Researcher: The site on this target, a pyridoxamine 5'-phosphate oxidase family protein from Gemmatimonadota, mixes exposed hydrophobic side chains with charged groups and backbone atoms. A binder has to cover the greasy parts without stranding the polar ones. Ours is a 91-residue minibinder.

Target: MHDESHRDGIEKVAELVKDIRTAMLVTQDEQGNLHSRPMGTSEAPFDGSIWFFTPADSSKVTEIAQHPRVNVAYASPSSESYLSLSGTAEVIDDRAKIRELWSPILKAWFDSAEDPNIRLIRVDVDEAEYWDTPGGKVASLIGLVKGMVIGKGADQNNDHGTVRI

Starting design: SKEAEFEYFKQRLVRTHKEMVAESDLTQESKDAIVKYLDDIAKNNLTEAQLVAKAIAIIQKVPDEDEQLKVAATLEDIIHNLMLIKMQVNS

Predicted complex (target, then binder):
């Protein structure tokens, strides 16, 4: 039976992964230098893994094959929420999984779910650290419709935690 | 060039969102407004401030709150993906 605080931490990570749409994937090159780049996020529920679509010929594919330890950083300054995911990445060419995770917006990057240049990156998360400011208002169009305060800074009620997965 | 690459992906993004809008359960009035917004993006290099201001103007004209949420979500996705493409091209 899982600890209630551990389950609450996993639910917090799942919430932040869903809500923070800016993600940076950090990889290592063969000299040990770190590189990061913005990644499109998936709508899939967090189940301990993070999934990205990438072209097969991208440098991150080669880097992950050689150095699978990665970090995925999420940042939302407007909501003052941040997430650091540490884990192990694998490049996957699984057509069934690609179709499962496919969404129509990906046509902006790939011709279809059958595009042979598609690879998935699966990051198996083993540790998450988060910083969340629950009183912070998100400057968003959805928030505007809901009557939320737009552009207001966060209150002083910070929520910080670390979850081992 | 980075400018040409951005235009390539921007035009693909505009086309993709038009297809998604056509398949959506939005009202025809909302679909037309969003298509016009996408046409503005396709023809211009709008700043983020301009994108947001134009989106707010569209949302404010939608009388039904449930429809407003759908329109707002759609416009937010468009802005987000356009900014993501811009960042990816410049990386």
């Amino acid at each position: 039976m899982h600890d209630e605080s551990h389950r609450d931490g996993i639910e917090k990570v799942a919430e932040l992964v869903k809500d923070i749409r800016t993600a940076m994937l950090v990889t290592q090159d063969e000299q040990g230098n770190l590189h990061s780049r913005p990644m499109g996020t998936s709508e899939a529920p967090f189940d301990g893994s993070i999934w990205f679509f990438t072209p097969a010929d991208s440098s991150k594919v080669t880097e992950i094959a050689q150095h699978p330890r990665v970090n995925v950083a999420y940042a939302s300054p407007s909501s003052e929420s941040y997430l650091s995911l540490s884990g192990t990445a694998e490049v996957i060419d699984d057509r069934a999984k690609i179709r499962e995770l496919w969404s129509p917006i990906l046509k902006a990057w790939f011709d279809s779910a059958e595009d042979p240049n598609i690879r998935l990156i699966r990051v198996d998360v083993d540790e998450a650290e988060y910083w969340d400011t629950p009183g912070g208002k998100v400057a968003s169009l959805i928030g505007l419709v809901k009557g939320m305060v737009i552009g207001k800074g966060a209150d002083q009620n910070n929520d910080h935690g670390t979850v081992r997965i | 060039s980075k400018e040409a690459e951005f235009e390539y992906f921007k035009q693909r993004l505009v086309r993709t969102h038009k297809e998604m809008v056509a398949e959506s359960d939005l009202t025809q009035e909302s679909k037309d407004a969003i298509v016009k917004y996408l046409d503005d993006i396709a023809k211009n290099n709008l700043t983020e401030a301009q994108l947001v201001a134009k989106a707010i103007a569209i949302i404010q004209k939608v009388p039904d709150e449930d429809e407003q949420l759908k329109v707002a979500a759609t416009l937010e996705d468009i802005i987000h993906n356009l900014m993501l493409i811009k960042m990816q091209v410049n990386s």

Modeller: All the structures and outcomes here are computed rather than measured, and judged at the predicted interface. At the start, binder helix 1 lies along the target's P104 to D111. Helices 3 and 4 meet its L141 to K146, and helix 4 continues past its R21, P38 and W109.

Researcher: Does E76D compromise predicted binding relative to the starting design?

Modeller: No, it's a predicted improvement. The binder's E76, in helix 4, lies against target S140, L141 and I142 and hydrogen-bonds to the backbone of the latter two. Aspartate keeps both bonds, giving up only the nonpolar contact with I142. The shorter side chain may hold the same acidic group with less flexibility to lose. This becomes the working design.

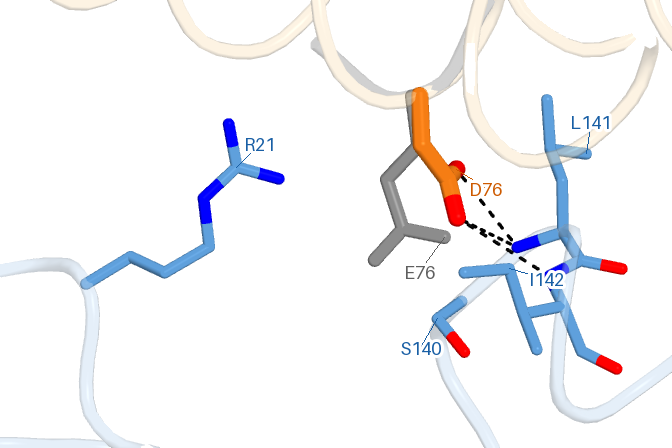
E76D near target R21, S140, L141 and I142, with the old side chain gray, the new one orange and target residues blue. In every panel, a dashed line is a polar contact in that particular model; the text counts only contacts that most of the models share.

Researcher: What does Q88V+S91G do to predicted affinity?

Modeller: It reduces it. Q88, late in helix 4, hydrogen-bonds to target W109. Valine touches W109 and P38 but cannot make that bond, and the terminal residue 91 has no consistent contact either way. The binder also loses D76's backbone bonds and L84's contact with target P38. The missing amide is a plausible cause, though neither swap is tested alone. Both are dropped.

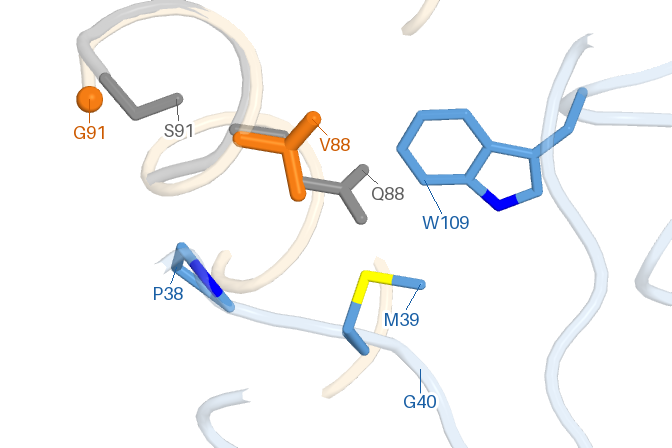
Q88V+S91G, with target P38, M39, G40 and W109.

Researcher: Is the E19A+L84K candidate expected to bind worse?

Modeller: Yes, much worse. Alanine in helix 1 removes E19's salt bridge to target K107. In helix 4, L84 rests against target P38 and W109, whereas lysine only grazes that area, probably a poor home for a charge. D76 trades its backbone bonds for a salt bridge with target R21, and the binder's T16 gains contact with target A108. Either swap could drive the drop, and neither is kept.

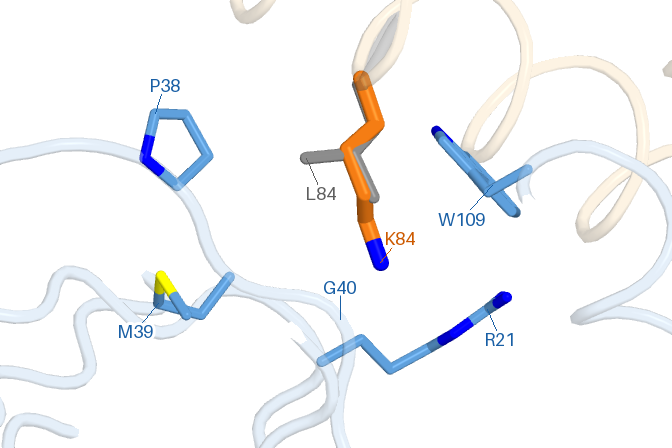
L84K, with target R21, P38, M39, G40 and W109.

Researcher: What happens to binding with M20S+I56V+L69F+D76N?

Modeller: It likely falls sharply, and the model cannot place the binder reliably. In the working design, M20 in helix 1 covers target P104 and I105, I56 in helix 3 meets L144, and L69 in helix 4 meets V145 and K146. The candidate shrinks the first two, enlarges the third and neutralizes D76. With so much disturbed, no single swap can be blamed, and the working design stands.

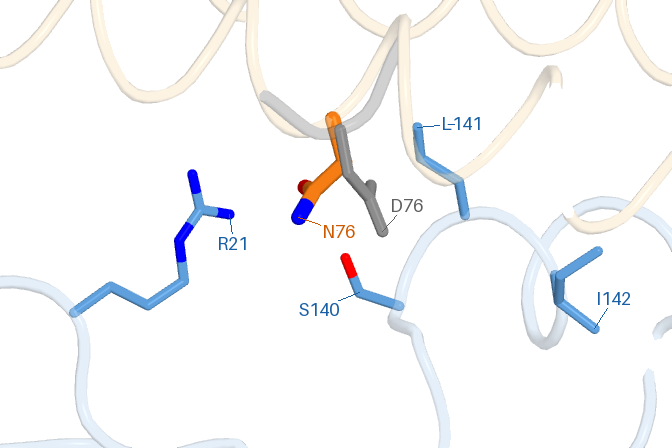
D76N, with target R21, S140, L141 and I142.

Researcher: Is binding preserved with T16Y+D77Q?

Modeller: No, it's predicted to be greatly reduced, again without a dependable binding geometry. T16 in helix 1 sits against target I105, where a tyrosine ring may be too large. D77 in helix 4 forms a salt bridge with target R21, which neutral glutamine cannot do. These explanations are inferences from the old contacts. The pair is set aside.

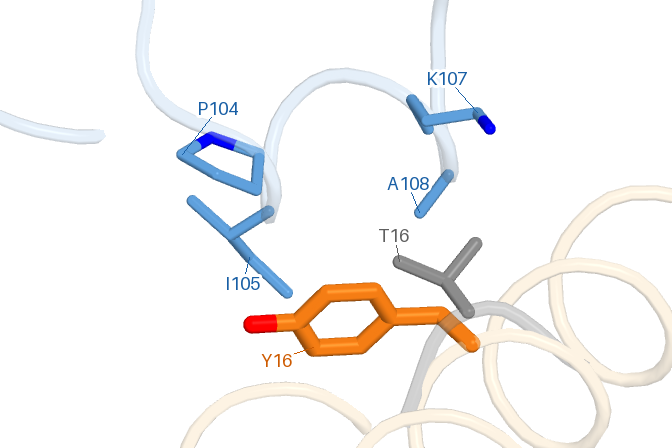
T16Y, with target P104, I105, K107 and A108.

Researcher: Relative to the working design, would R12W+T16I be expected to raise or lower binding?

Modeller: Lower it, most likely by a lot, and the binder's placement becomes uncertain. R12 in helix 1 lies against target A108, hydrogen-bonds to the backbone of K107 and A108, and pairs with D111. Tryptophan has neither the charge nor arginine's array of hydrogen-bond donors. Isoleucine also adds bulk beside target I105, so the causes are entangled. Neither goes forward.

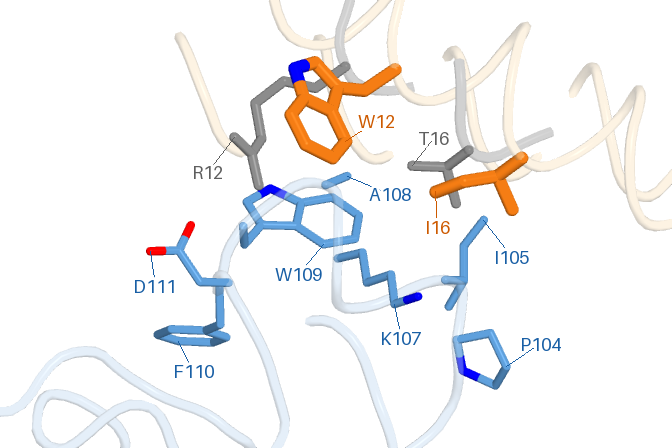
R12W+T16I, with target P104, I105 and K107 through D111.

Researcher: Does F9I compromise binding?

Modeller: Yes, severely, in the prediction. In the working design, F9 in helix 1 rests against target W109. Isoleucine loses that contact and only brushes A108, while the binder's L84 loses target P38. Since this is a lone swap, it suggests that hydrophobicity is not enough here and that the ring's reach or flat shape matters. F9 stays.

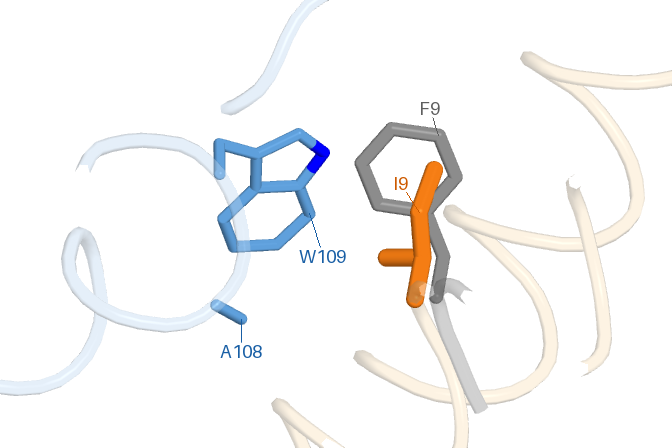
F9I, with target A108 and W109.

Researcher: What does L46F+Q60E+E65K+L69E do to predicted affinity?

Modeller: It raises it. Position 46, in a loop, and position 60, in helix 3, have no persistent target contact before or after. In helix 4, K65 now touches target V145 and hydrogen-bonds to its backbone, which E65 did not. E69 keeps leucine's contacts with V145 and K146 while putting an acid near that lysine, and the binder's T16 gains contact with target K107. Polar groups may suit this edge of the hydrophobic patch, but the credit belongs to the set. All four enter the working design.

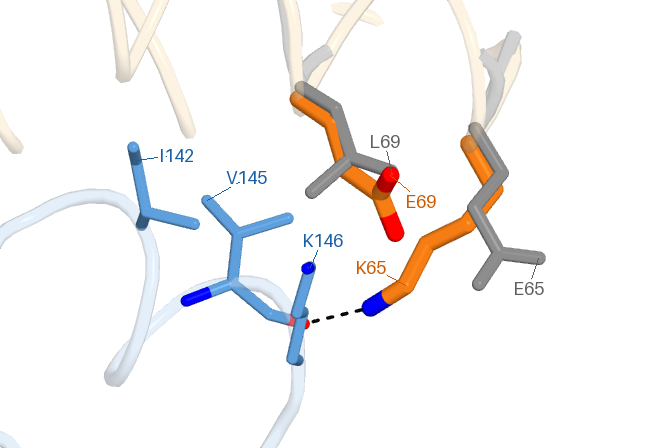
L69E and E65K, with target I142, V145 and K146.

Researcher: Is the D76Y+I85L candidate expected to bind worse?

Modeller: Yes, far worse. Tyrosine gives up D76's bonds to the target's L141 and I142 backbone and lies against I142, V145 and K146 instead. Further along helix 4, leucine only skims target W109, which I85 contacts properly. The binder's I56 and I59 lose target L144 and L141, and T16 loses K107, while its E48 and V52 pick up L141, and E48 bonds to the I142 backbone. That looks like a shifted interface, perhaps forced by the bulky ring. Both swaps are discarded.

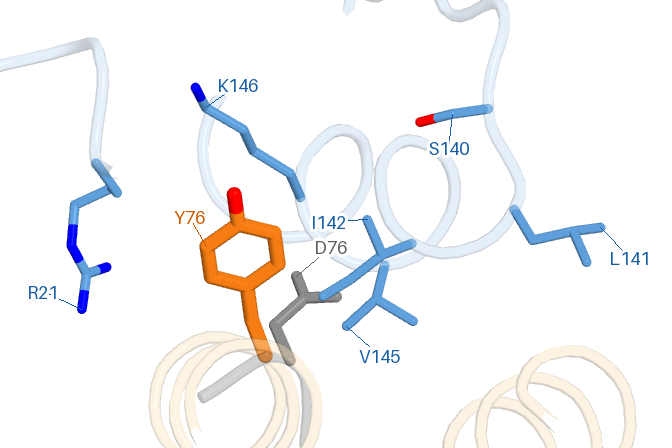
D76Y, with target R21, S140, L141, I142, V145 and K146.

Researcher: What happens to binding with L75V+N81Y?

Modeller: It likely goes up. Both swaps are in helix 4. Position 75 is only in marginal contact with target L141 as either residue. N81 touches just target I105 at this stage, while tyrosine spans I105 and W109. Covering more hydrophobic surface is a reasonable explanation, although N81Y is not isolated. The gain comes despite the binder's H17 losing target I105 and K65 losing V145. Both swaps join the working design.

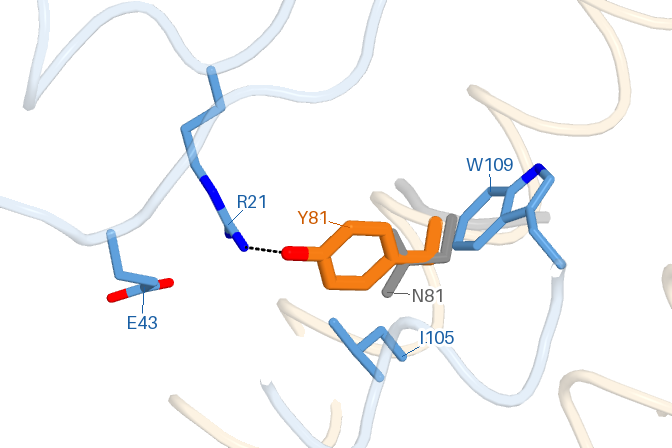
N81Y, with target R21, E43, I105 and W109.

Researcher: Is binding preserved with E60M+E69L?

Modeller: No, the prediction is weaker. In the current working design, E60 reaches target V145, and E69 touches I142 and forms a salt bridge with K146. Methionine makes no lasting contact, and leucine meets V145 and K146 without the charge pairing. The binder's K65 and A72 gain contact with V145, but R12 loses a backbone bond to target F110. The lost salt bridge may outweigh the new contacts. Both glutamates stay.

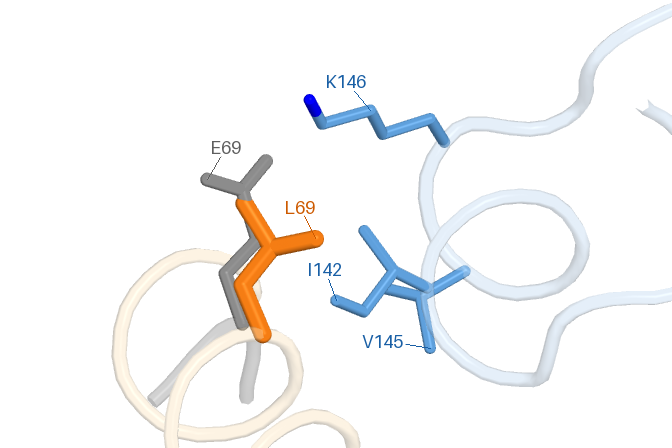
E69L, with target I142, V145 and K146.

Researcher: Would R12M+A72E+D77A+Y81I be expected to raise or lower binding?

Modeller: Lower it steeply, most likely, with no trustworthy arrangement of the complex. The candidate removes R12's backbone bonds and its salt bridge to target D111, along with D77's bridge to R21. It also takes Y81's ring away from target I105 and W109, and puts a charge where the small A72 in helix 4 meets I142. Any of these could hurt, so the working design is unchanged.

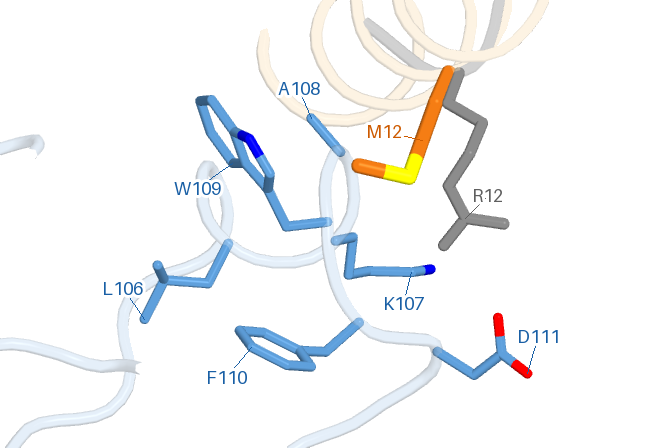
R12M, with the variant laid onto the earlier design's pose beside target L106 through D111.

Researcher: Does E19L+Q88M compromise binding?

Modeller: Yes, according to the model. Leucine is only just within reach of target K107 and cannot replace E19's salt bridge. Methionine lies against target M39 and W109 but gives up Q88's hydrogen bonds to W109 and the P38 backbone. R12's bond to target F110 also disappears. Nonpolar contact seems a poor trade for these polar pairings, though their separate contributions are unknown. Neither swap is adopted.

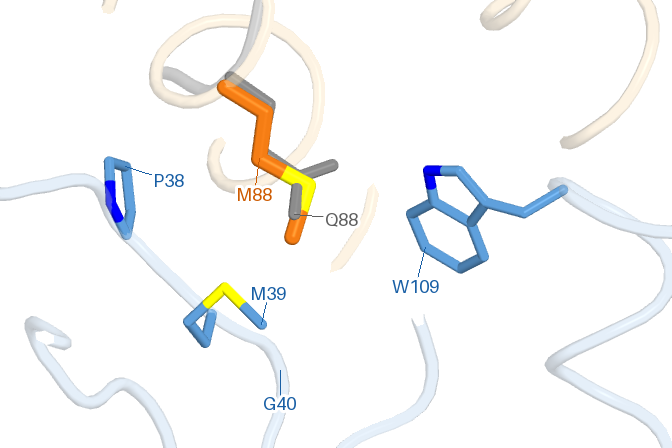
Q88M, with target P38, M39, G40 and W109.

Researcher: What does R12I+A55I do to predicted affinity?

Modeller: It reduces it greatly, and the binder's position is left in doubt. Isoleucine cannot supply R12's bonds to the target's K107, A108 and F110 backbone, or its pairing with D111. A55 in helix 3 hardly reaches target L141, and enlarging it might cause crowding. Every candidate replacing R12 has fared badly, which implicates the arginine, but each carries other swaps too. This one is dropped.

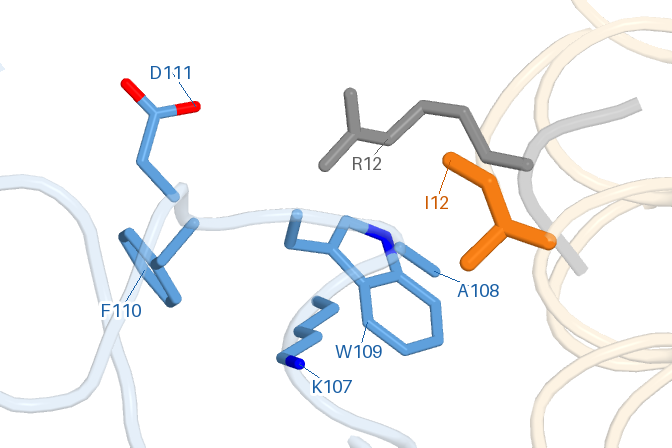
R12I, with target K107, A108, W109, F110 and D111.

Researcher: Is the T16V candidate expected to bind worse?

Modeller: No, about equally well. Valine is close to threonine in shape and keeps the contacts with target I105 and K107, losing the hydrogen bond to the A108 backbone. That bond therefore looks dispensable. Size may matter more, which would fit the tyrosine and isoleucine candidates, although both had a second swap. With no clear gain, T16 stays.

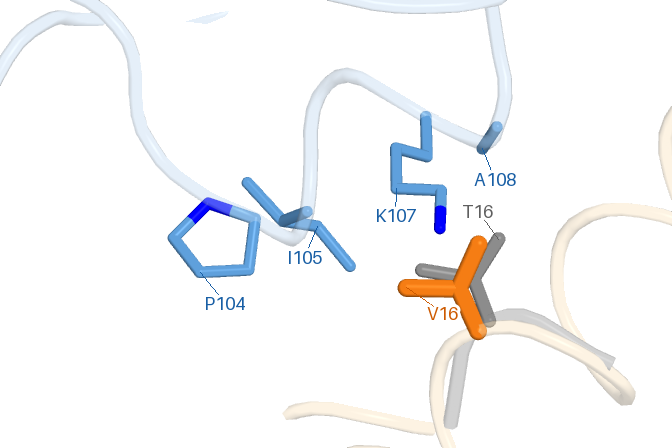
T16V, with target P104, I105, K107 and A108.

Researcher: Which design comes out best overall?

Modeller: The one carrying L46F+Q60E+E65K+L69E+L75V+E76D+N81Y. It is predicted to bind far better than the start, with a confidently modelled interface.

Final design: SKEAEFEYFKQRLVRTHKEMVAESDLTQESKDAIVKYLDDIAKNNFTEAQLVAKAIAIIEKVPDKDEQEKVAATVDDIIHYLMLIKMQVNS

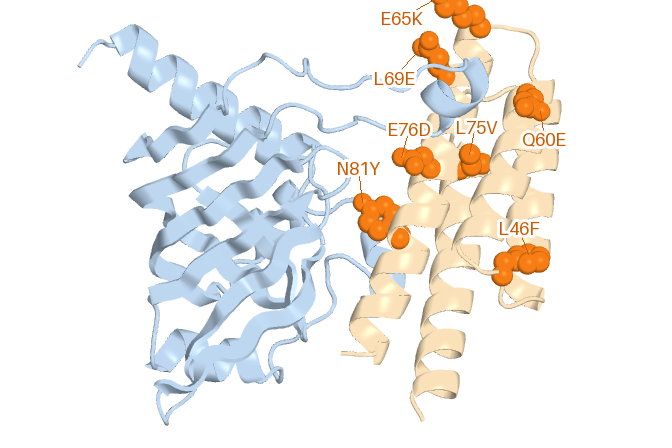
The final complex, with the target pale blue, the binder pale orange and side chains that differ from the start as orange spheres.

Researcher: So what does this target want from a binder?

Modeller: The predictions favor hydrophobic cover bordered by matched polar groups. Around target I105 and W109, they favor aromatic rings at binder positions 9 and 81, nonpolar M20, L84 and I85, and a compact threonine or valine at 16. The binder's I56, I59 and small A72 cover the target's L141 to V145 patch.

At the borders, they favor arginine at binder position 12 for the target's backbone and D111, and glutamine at 88 for W109 and the P38 backbone. Binder acids answer the target's positive charges: E19 for K107, E69 for K146, and D77 for R21. Aspartate is preferred to glutamate at 76, and in the final model it also pairs with R21.

The predictions disfavor trading those polar partners for hydrophobic residues, replacing the ring at 9 with isoleucine, adding bulk at 16 or 76, and putting charge at 72 or 84. Only E76D, F9I and T16V are assessed alone, so the other preferences rest on combined swaps and modelled contacts.